# Mutating a nanobody against an IS4 family transposase

The target is the transposase IS4 family protein of Spirochaeta thermophila: MKHNIATLAVWDAFRQDGTCPLCLLERKQEHQLVTSHLENIMDPATRTLIEEKGYCGRHLRLLYERNDLLPLAIQLKDILVYRVGRRRKRYDEVRRHAERVPRLIRLLKKRSQIEDETCLICDELEEGTSLNIHIIFTLWKKEEDFRETAARCAGFCLPHEDLLLREAPLLLGGKHLSSFLSMITARQEDRFRTLEETLSYFIDQYDYRNAGRPWGTSREAVPRTIETLAGLILNEKKEK

The starting nanobody, numbered sequentially along its chain: EVQLVESGGGLVQAGGSLRLSCVASGIKKVNATQAWYRQPPGNERDWVATIGNVAGTRADSVKGRFTVSRDNAKNTLYLQMNSLEPEDTATYYCWDEGETIWGQGTLVTVSS

Modelled complex:
Amino acid sequence: MKHNIATLAVWDAFRQDGTCPLCLLERKQEHQLVTSHLENIMDPATRTLIEEKGYCGRHLRLLYERNDLLPLAIQLKDILVYRVGRRRKRYDEVRRHAERVPRLIRLLKKRSQIEDETCLICDELEEGTSLNIHIIFTLWKKEEDFRETAARCAGFCLPHEDLLLREAPLLLGGKHLSSFLSMITARQEDRFRTLEETLSYFIDQYDYRNAGRPWGTSREAVPRTIETLAGLILNEKKEK
Amino acid sequence: EVQLVESGGGLVQAGGSLRLSCVASGIKKVNATQAWYRQPPGNERDWVATIGNVAGTRADSVKGRFTVSRDNAKNTLYLQMNSLEPEDTATYYCWDEGETIWGQGTLVTVSS
């Protein structure tokens, strides 16, 4: 079966145990994007997008953790210069309304509530997830082996479940829509039951009468539940 | 009103080329991921290609023959189709993820 790199990545993600396949795909893409943004500082088009969109706090932390400070400082300088320009206009408005307190209060509340914080890496992750959903639904329609693999996958986090449920009736139809909805709801019910059971077991291990019982899969209960609720992968083993 | 309008379909001989266009109007979220799908006669819509900030990706069945591109200044999505085969006969639809809408479709017929 011949597939491109993106299709193979989807297959690999659905075969992994324990982790939502879309979360796994997003985390791998996030690591690649953080690296490439630091490596591509000399590309003028990339620098322009970074200057305008910037990074959110999570991605700033991830960029900083790579300990490659020169490319990051160059990018931060561009972002800072851009944001100072926008801030100067805001400071002028604040000074102009300083003696009109009710108008100043409305201005500051309105600006605070609608001032956008954008992140180029978040935008690129969203695009990658859109691509992966097209691939998932194509594989669902065309590959019986994928339908079997998906039915036995780890299950999905709540944010990705919501996304798949929203997109499925838009991109699938007929028996493929019906079978996908049947699969995902059954998979999710099984995942929730398993998480409830392993959390209960984890909690019970703190009773002194249970000292010496094996932890088993309950060792992963807390991080797996957080991943399912929030759609984020806790730091497991780091992979380079 | 948000609309996607495809054009450029028609009759072409096997081995030929066509370029499809999808003009978007009323779109609020520019640069959202967009896609081409096709629906062969009597079949379901099949994914053809997707484009966003990541390089365009296409289905294995059209690999090397079709290229997706877009011109953001014109709000136009393109599908360049080369080396057309009779199995490429379908109605081609564009999809915009940002607005979650389909175009009306444009018919491509590839004759032997």
């Amino acid at each position: 079966m011949k597939h491109n790199i993106a299709t193979l990545a989807v297959w690999d993600a659905f075969r992994q145990d324990g982790t939502c396949p879309l979360c796994l795909l997003e985390r791998k893409q996030e690591h690649q994007l953080v690296t490439s943004h630091l490596e591509n500082i000399m590309d003028p088009a990339t620098r322009t997008l970074i200057e305008e969109k910037g990074y959110c706090g999570r991605h700033l932390r991830l960029l900083y953790e790579r300990n490659d400070l020169l490319p990051l400082a160059i990018q931060l300088k561009d972002i800072l210069v851009y944001r100072v320009g926008r801030r100067r206009k805001r400071y002028d408005e604040v000074r102009r309304h300083a003696e009109r307190v009710p108008r100043l209060i409305r201005l500051l509340k309105k600006r605070s509530q609608i001032e956008d914080e954008t992140c180029l890496i978040c935008d690129e992750l969203e695009e990658g997830t859109s691509l992966n959903i097209h691939i998932i639904f194509t594989l669902w329609k065309k590959e019986e082996d994928f339908r079997e693999t998906a039915a036995r996958c780890a299950g999905f986090c709540l944010p990705h479940e919501d996304l798949l449920l929203r997109e499925a009736p838009l991109l699938l139809g007929g028996k493929h829509l019906s079978s996908f909805l049947s699969m995902i709801t059954a998979r999710q019910e099984d995942r929730f039951r398993t998480l409830e059971e392993t959390l209960s077991y984890f909690i019970d291990q703190y009773d002194y009468r249970n000292a010496g019982r094996p932890w088993g899969t309950s060792r992963e209960a807390v991080p797996r539940t957080i991943e399912t609720l929030a759609g984020l992968i806790l730091n497991e083993k780091k992979e380079k | 009103e948000v609309q996607l309008v495809e054009s450029g379909g028609g009759l072409v001989q096997a081995g030929g080329s066509l370029r499809l266009s999808c003009v978007a109007s009323g779109i609020k979220k520019v640069n959202a991921t967009q896609a081409w799908y096709r629906q062969p006669p009597g079949n379901e819509r099949d994914w053809v290609a997707t484009i966003g900030n990541v390089a365009g990706t296409r289905a294995d069945s059209v690999k090397g023959r079709f290229t997706v591109s877009r011109d953001n200044a014109k709000n136009t999505l393109y599908l360049q189709m080369n080396s057309l085969e009779p199995e490429d006969t379908a109605t081609y639809y564009c999809w915009d993820e940002g607005e979650t809408i389909w175009g009306q479709g444009t018919l491509v017929t590839v004759s032997s």

Every structure and binding effect here is computed, not measured.

Q: Binder V30 has no steady partner, and T57 in CDR2 rests on target L131. How do V30->S and T57->D affect recognition?

A: Predicted recognition improves greatly. D57 keeps L131 and adds a hydrogen bond to target N4, while S30 grazes target D123. The bond may help, but neither mutation is tested alone. This becomes the template, the best design so far.

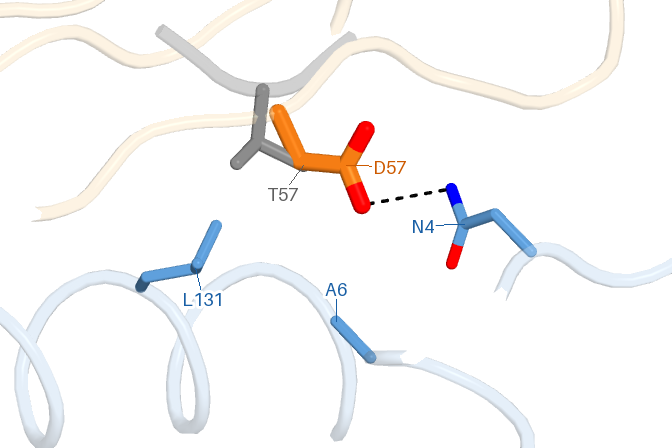
T57->D near target N4, A6 and L131, with the old side chain gray, the new one orange and target residues blue. Dashes in these pictures mark polar contacts in a single prediction; the text counts only contacts that most of the models share.

Q: Binder N53 and A55 make backbone hydrogen bonds with target E127, and D57 touches target N4 and L131. What would N53->H, A55->Y and D57->R do to binding?

A: Probably weaken it greatly. No reliable complex is predicted, so crowding by the larger side chains is only a guess.

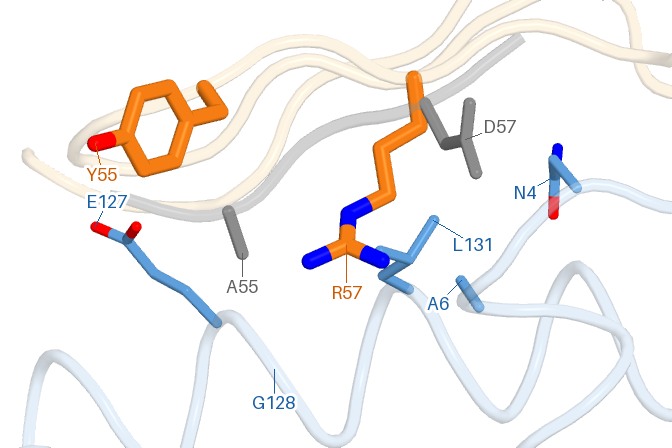
A55->Y and D57->R laid onto the template's pose, near target N4, E127 and L131.

Q: Binder A55 lies against target E127, and G56 brushes target L131. Do A55->W and G56->Y reduce binding?

A: Yes, predicted binding falls sharply. The design finds no convincing placement, leaving no contacts to explain why.

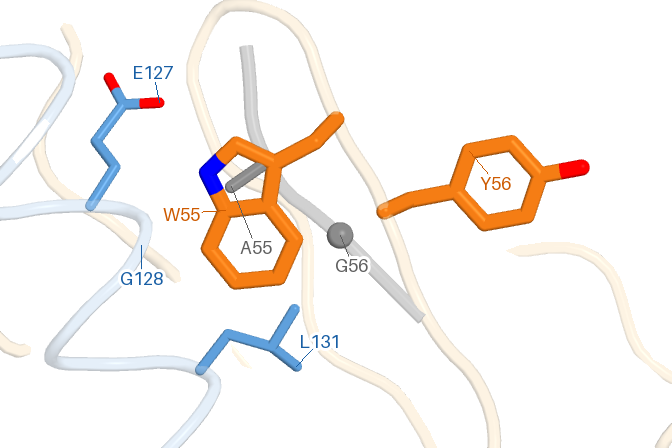
A55->W and G56->Y laid onto the template's pose, near target E127, G128 and L131.

Q: Binder T50 leans on target L131. How does T50->A affect recognition?

A: Predicted recognition suffers badly, with no dependable pose. Alanine lacks threonine's hydroxyl and branch, which may support the contact or the shape of CDR2.

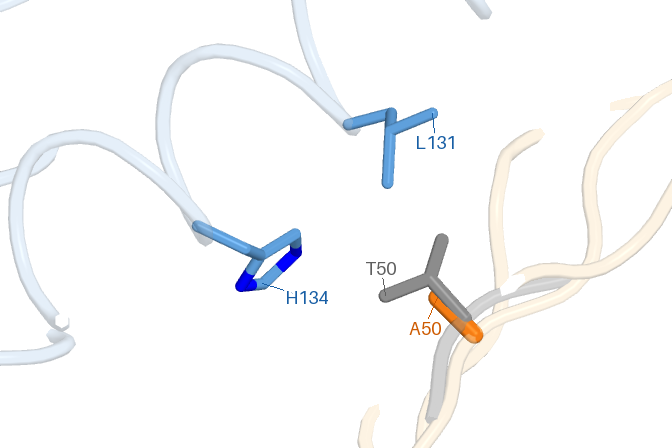
T50->A laid onto the template's pose, near target L131 and H134.

Q: Binder G56 just reaches target L131. What should we expect from G56->T?

A: Much weaker predicted binding, and an uncertain complex. A side chain that branches so near the backbone may strain this loop.

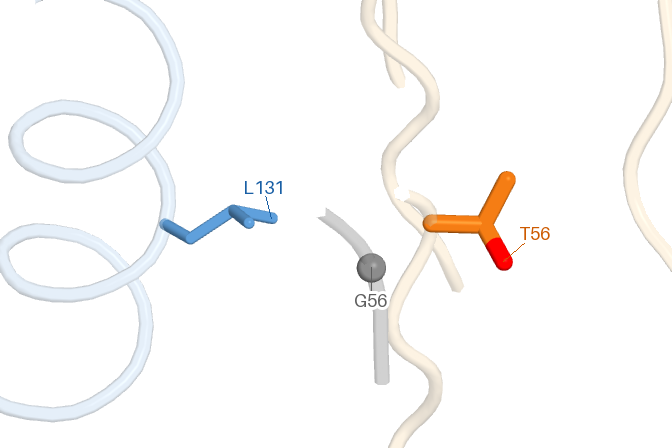
G56->T beside target L131.

Q: Binder N53 has a backbone hydrogen bond with target E127. Does N53->R reduce binding?

A: No, predicted binding holds. R53 keeps that bond, touches target L49 and forms a salt bridge with target E124. Binder E97 loses its hydrogen bond to target H134, perhaps offsetting the gains. The template stays.

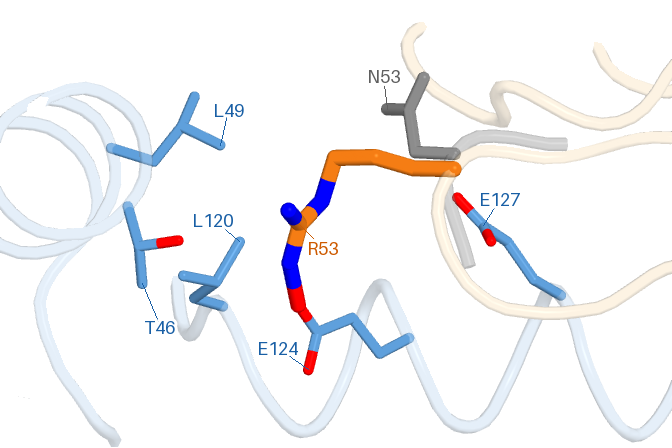
N53->R near target L49, E124 and E127.

Q: Binder T33 and E97 touch target S130, E97 also bonds to target H134, and N53 to target E127. How do T33->L, N53->R and E97->F affect recognition?

A: Predicted recognition suffers. The binder shifts, putting L33 on target E127 and F97 on target S130, L131 and H134, while R53 loses steady contact. Lost polar links, including binder D46's salt bridge to target K142, may outweigh the new packing.

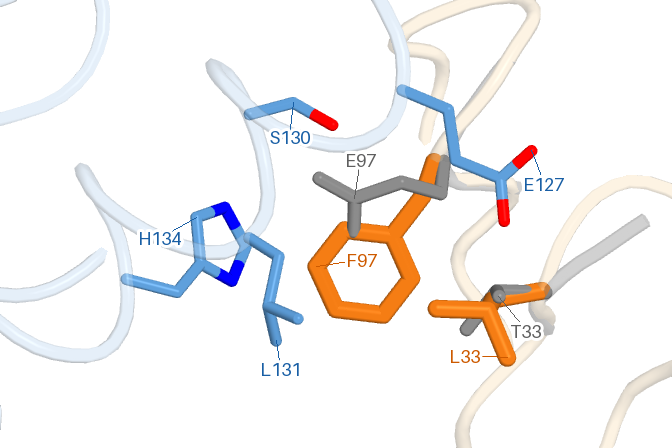
E97->F and T33->L near target E127, S130, L131 and H134, with the old binder laid onto the new pose.

Q: Binder A35 skims target H134. What, if anything, would A35->S do to binding?

A: Strengthen it, the prediction says. S35 hydrogen-bonds to H134, suggesting that a small added hydroxyl reaches the histidine ring without crowding it. The template now carries S35.

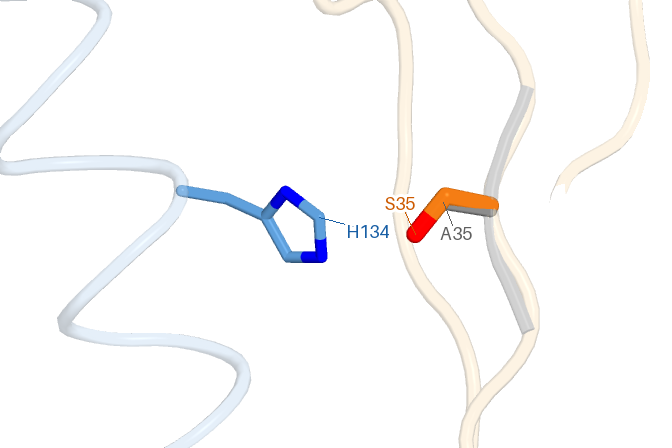
A35->S beside target H134.

Q: Binder A32 grazes target E127, A55 contacts target E127 and L131, and G56 brushes that same leucine. Do A32->Y, A55->W and G56->Y reduce binding?

A: Yes, predicted binding drops steeply. Without a credible complex, the loss cannot be traced to any one mutation.

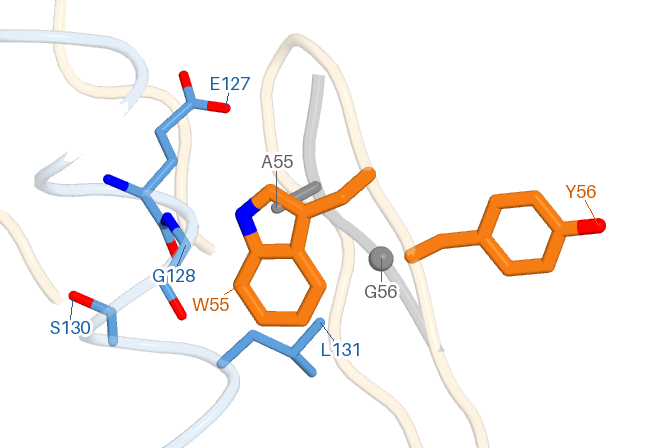
A55->W and G56->Y laid onto the template's pose, near target E127, G128, S130 and L131.

Q: Binder S35 bonds to target H134, V54 touches target E124 and E127, and A55 touches target E127 and L131. How do S35->A, V54->S and A55->W affect recognition?

A: Predicted recognition suffers greatly, and no clear pose emerges. Giving up the S35 hydrogen bond probably contributes, though the effects are not separated.

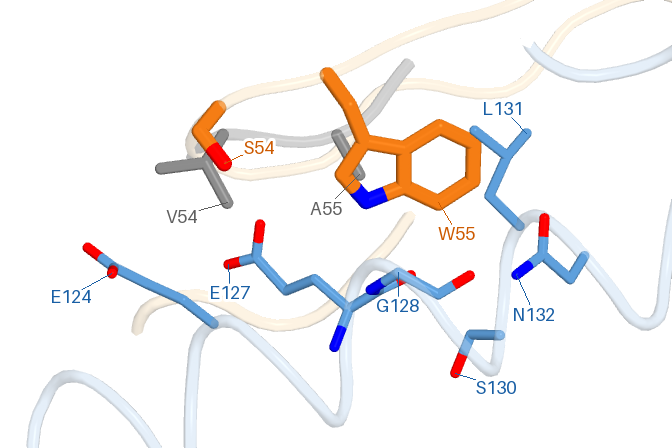
A55->W and V54->S laid onto the template's pose, near target E124, E127 and L131.

Q: Binder A55 contacts target E127 and L131, G56 skims that leucine, and T100 in CDR3 rests on target L170. What would A55->W, G56->Y and T100->K do to binding?

A: The prediction is much stronger binding, and all three mutations join the template. W55 spreads across target H3, I5, Q29, Q32, L33, E127 and G128, and hydrogen-bonds to the backbone of target E124. Y56 lies along target K2, H3 and N4, pairing backbone to backbone with H3 and I5 of that strand. K100 keeps L170 and forms a salt bridge with target E167.

Tryptophan's broad ring seems to bridge strand and helices, while lysine offers both a greasy stem and a complementary charge. Yet the same aromatic pair fares badly in two earlier designs, one lacking S35 and one carrying Y32. Both also lack K100, so the benefit appears to depend on context.

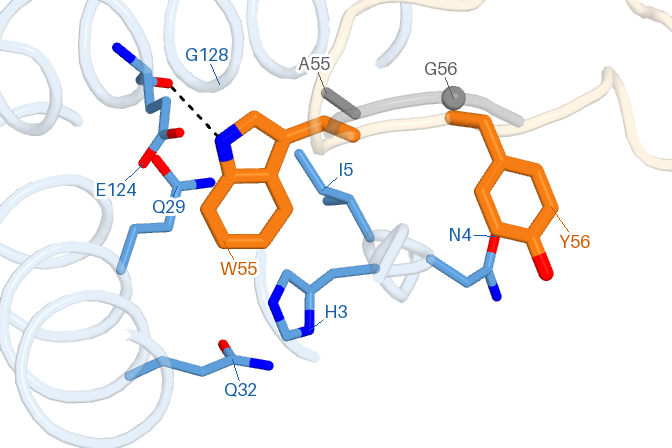
A55->W and G56->Y near target H3, N4, I5, Q29, Q32 and E124.

Q: Binder W55 spans the target's strand and helices, D57 touches target L131, and E97 contacts target S130 and H134 near the like-charged E167. Do W55->H, D57->Y and E97->R reduce binding?

A: Yes, predicted binding falls a long way. In a shifted pose, Y57 keeps L131 and R97 forms salt bridges with target E126 and E167, but H55 touches only target E124. Losing tryptophan's reach probably costs more than the charge pairs return.

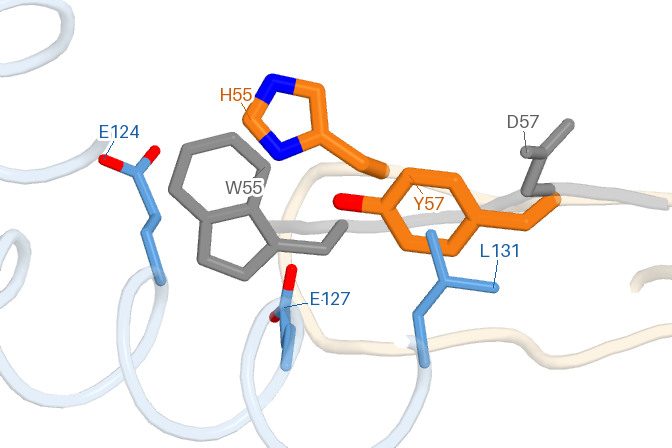
W55->H and D57->Y near target E124, E127 and L131, with the old binder laid onto the new pose.

Q: Binder N31 grazes target E127, N53 bonds to target K2 and E127, and D57 rests on target L131. How do N31->D, N53->P and D57->G affect recognition?

A: Predicted recognition looks essentially the same. D31 forms a salt bridge with target K53, P53 still contacts K2 and E127, and G57 only skims the target. Gains and losses may cancel, and the template stays.

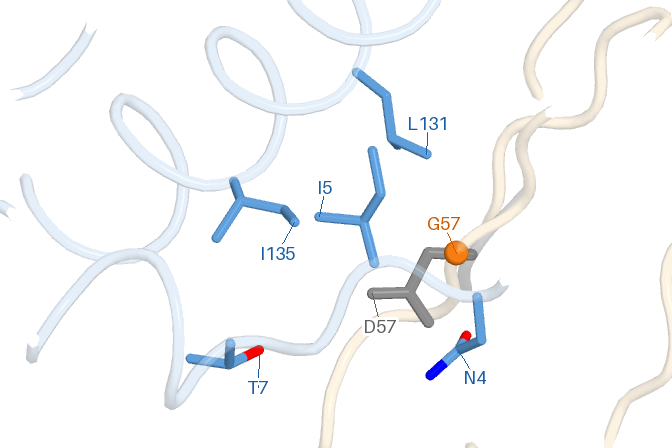
D57->G near target N4, I5, T7 and L131.

Q: Binder T33 brushes target E127, Y56 pairs with the target's strand, and E97 contacts target S130 and H134. What would T33->H, Y56->N and E97->M do to binding?

A: They are predicted to weaken it greatly. The binder moves, with H33 and M97 meeting target L131 and N56 left without a steady partner. Losing the strand pairing and the hydrogen bonds from binder S35 and E97 to H134 is a plausible cause.

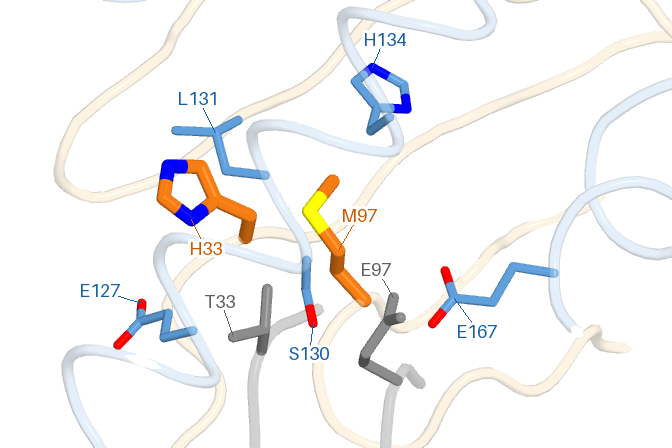
E97->M and T33->H near target E127, S130, L131 and H134.

Q: Binder G52 grazes target K2 and E127, V54 contacts target H3, E124 and E127, and E97 bonds to target H134. Do G52->A, V54->K and E97->F reduce binding?

A: Yes, predicted binding drops heavily, with no trustworthy pose. A disturbed CDR2 or the lost E97 hydrogen bond could be responsible.

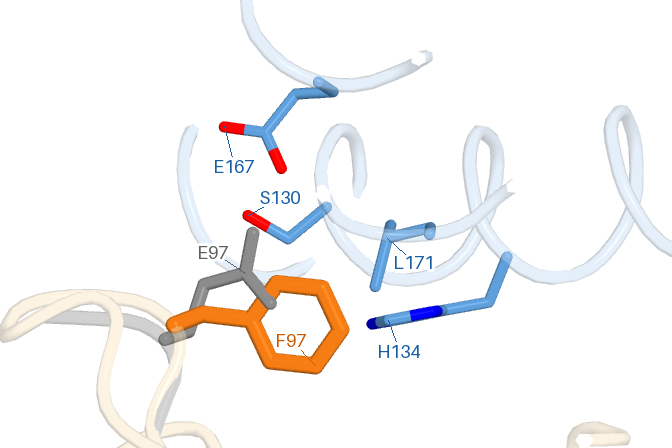
E97->F laid onto the template's pose, near target S130, H134, E167 and L171.

Q: Binder T33 makes only light contact with target E127. How does T33->W affect recognition?

A: Predicted recognition suffers severely, and the binder has no settled position. Tryptophan may be too bulky to fit against this helix.

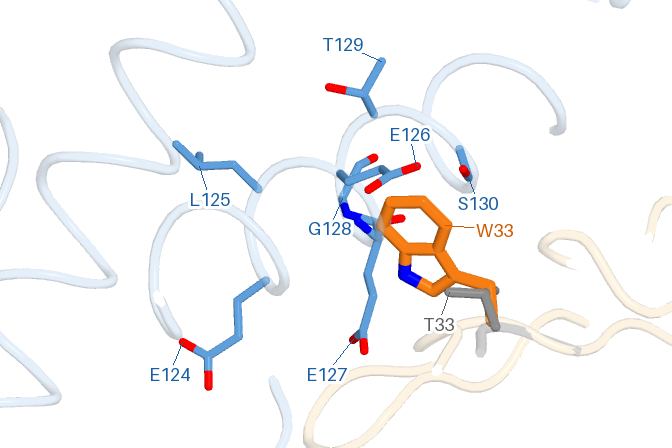
T33->W laid onto the template's pose, near target E124 through S130.

Q: Binder W55 reaches from target H3 and I5 to the nearby helices, and W95 covers target L170 and L171. What should we expect from W55->T and W95->N?

A: Far weaker predicted binding, with no reliable complex. Small polar side chains probably cannot replace the rings' hydrophobic surface, though each mutation's share is unknown.

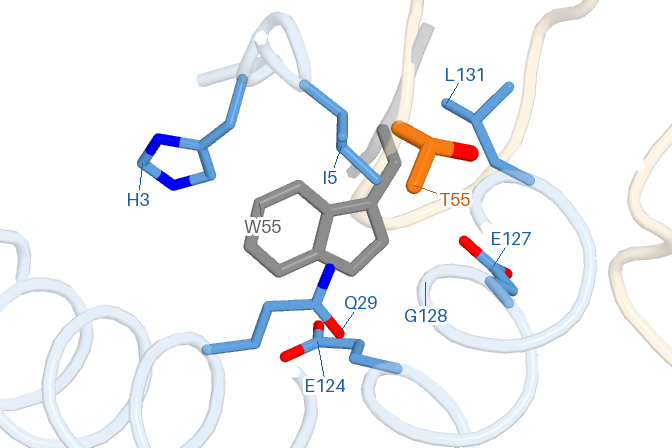
W55->T laid onto the template's pose, near target H3, I5, Q29 and E127.

The best design overall carries V30->S, A35->S, A55->W, G56->Y, T57->D and T100->K, and is predicted to bind far better than the start.

Its sequence: EVQLVESGGGLVQAGGSLRLSCVASGIKKSNATQSWYRQPPGNERDWVATIGNVWYDRADSVKGRFTVSRDNAKNTLYLQMNSLEPEDTATYYCWDEGEKIWGQGTLVTVSS

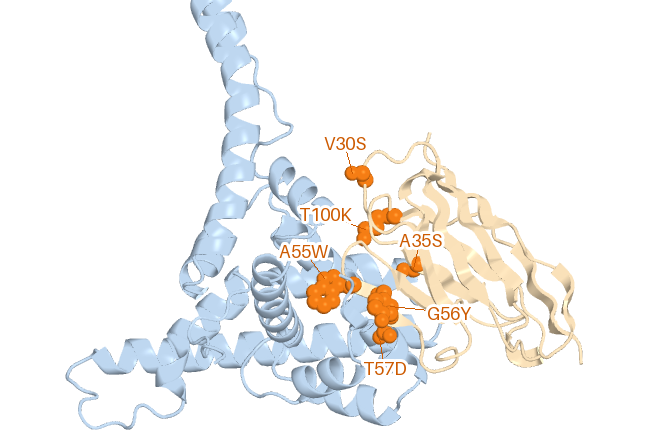
The final complex, with the target pale blue, the binder pale orange and side chains that differ from the start as orange spheres.

So what does this target want? The predictions favor a CDR2 whose V54 and Y56 pair with the target's N-terminal strand, with a large aromatic, W55, reaching the neighboring helices. That arrangement succeeds alongside binder S35 and a positive K100 facing target E167.

Target H134 appears to suit hydrogen-bonding partners, supplied by binder S35, Y37 and E97. Hydrophobic cover comes from binder W47 and T50 around target L131, and from binder W95 and W102 over the target's L170 and L171 patch. Framework residues E44, R45 and D46 add polar links to target H176 and K141.

Binder positions 31, 53 and 57 tolerate some change. The predictions argue against alanine at 50, threonine at 56 and tryptophan at 33. Every design that shrinks W55 or W95, or replaces E97 despite its acidic neighbor, also fares worse, though always with other mutations present.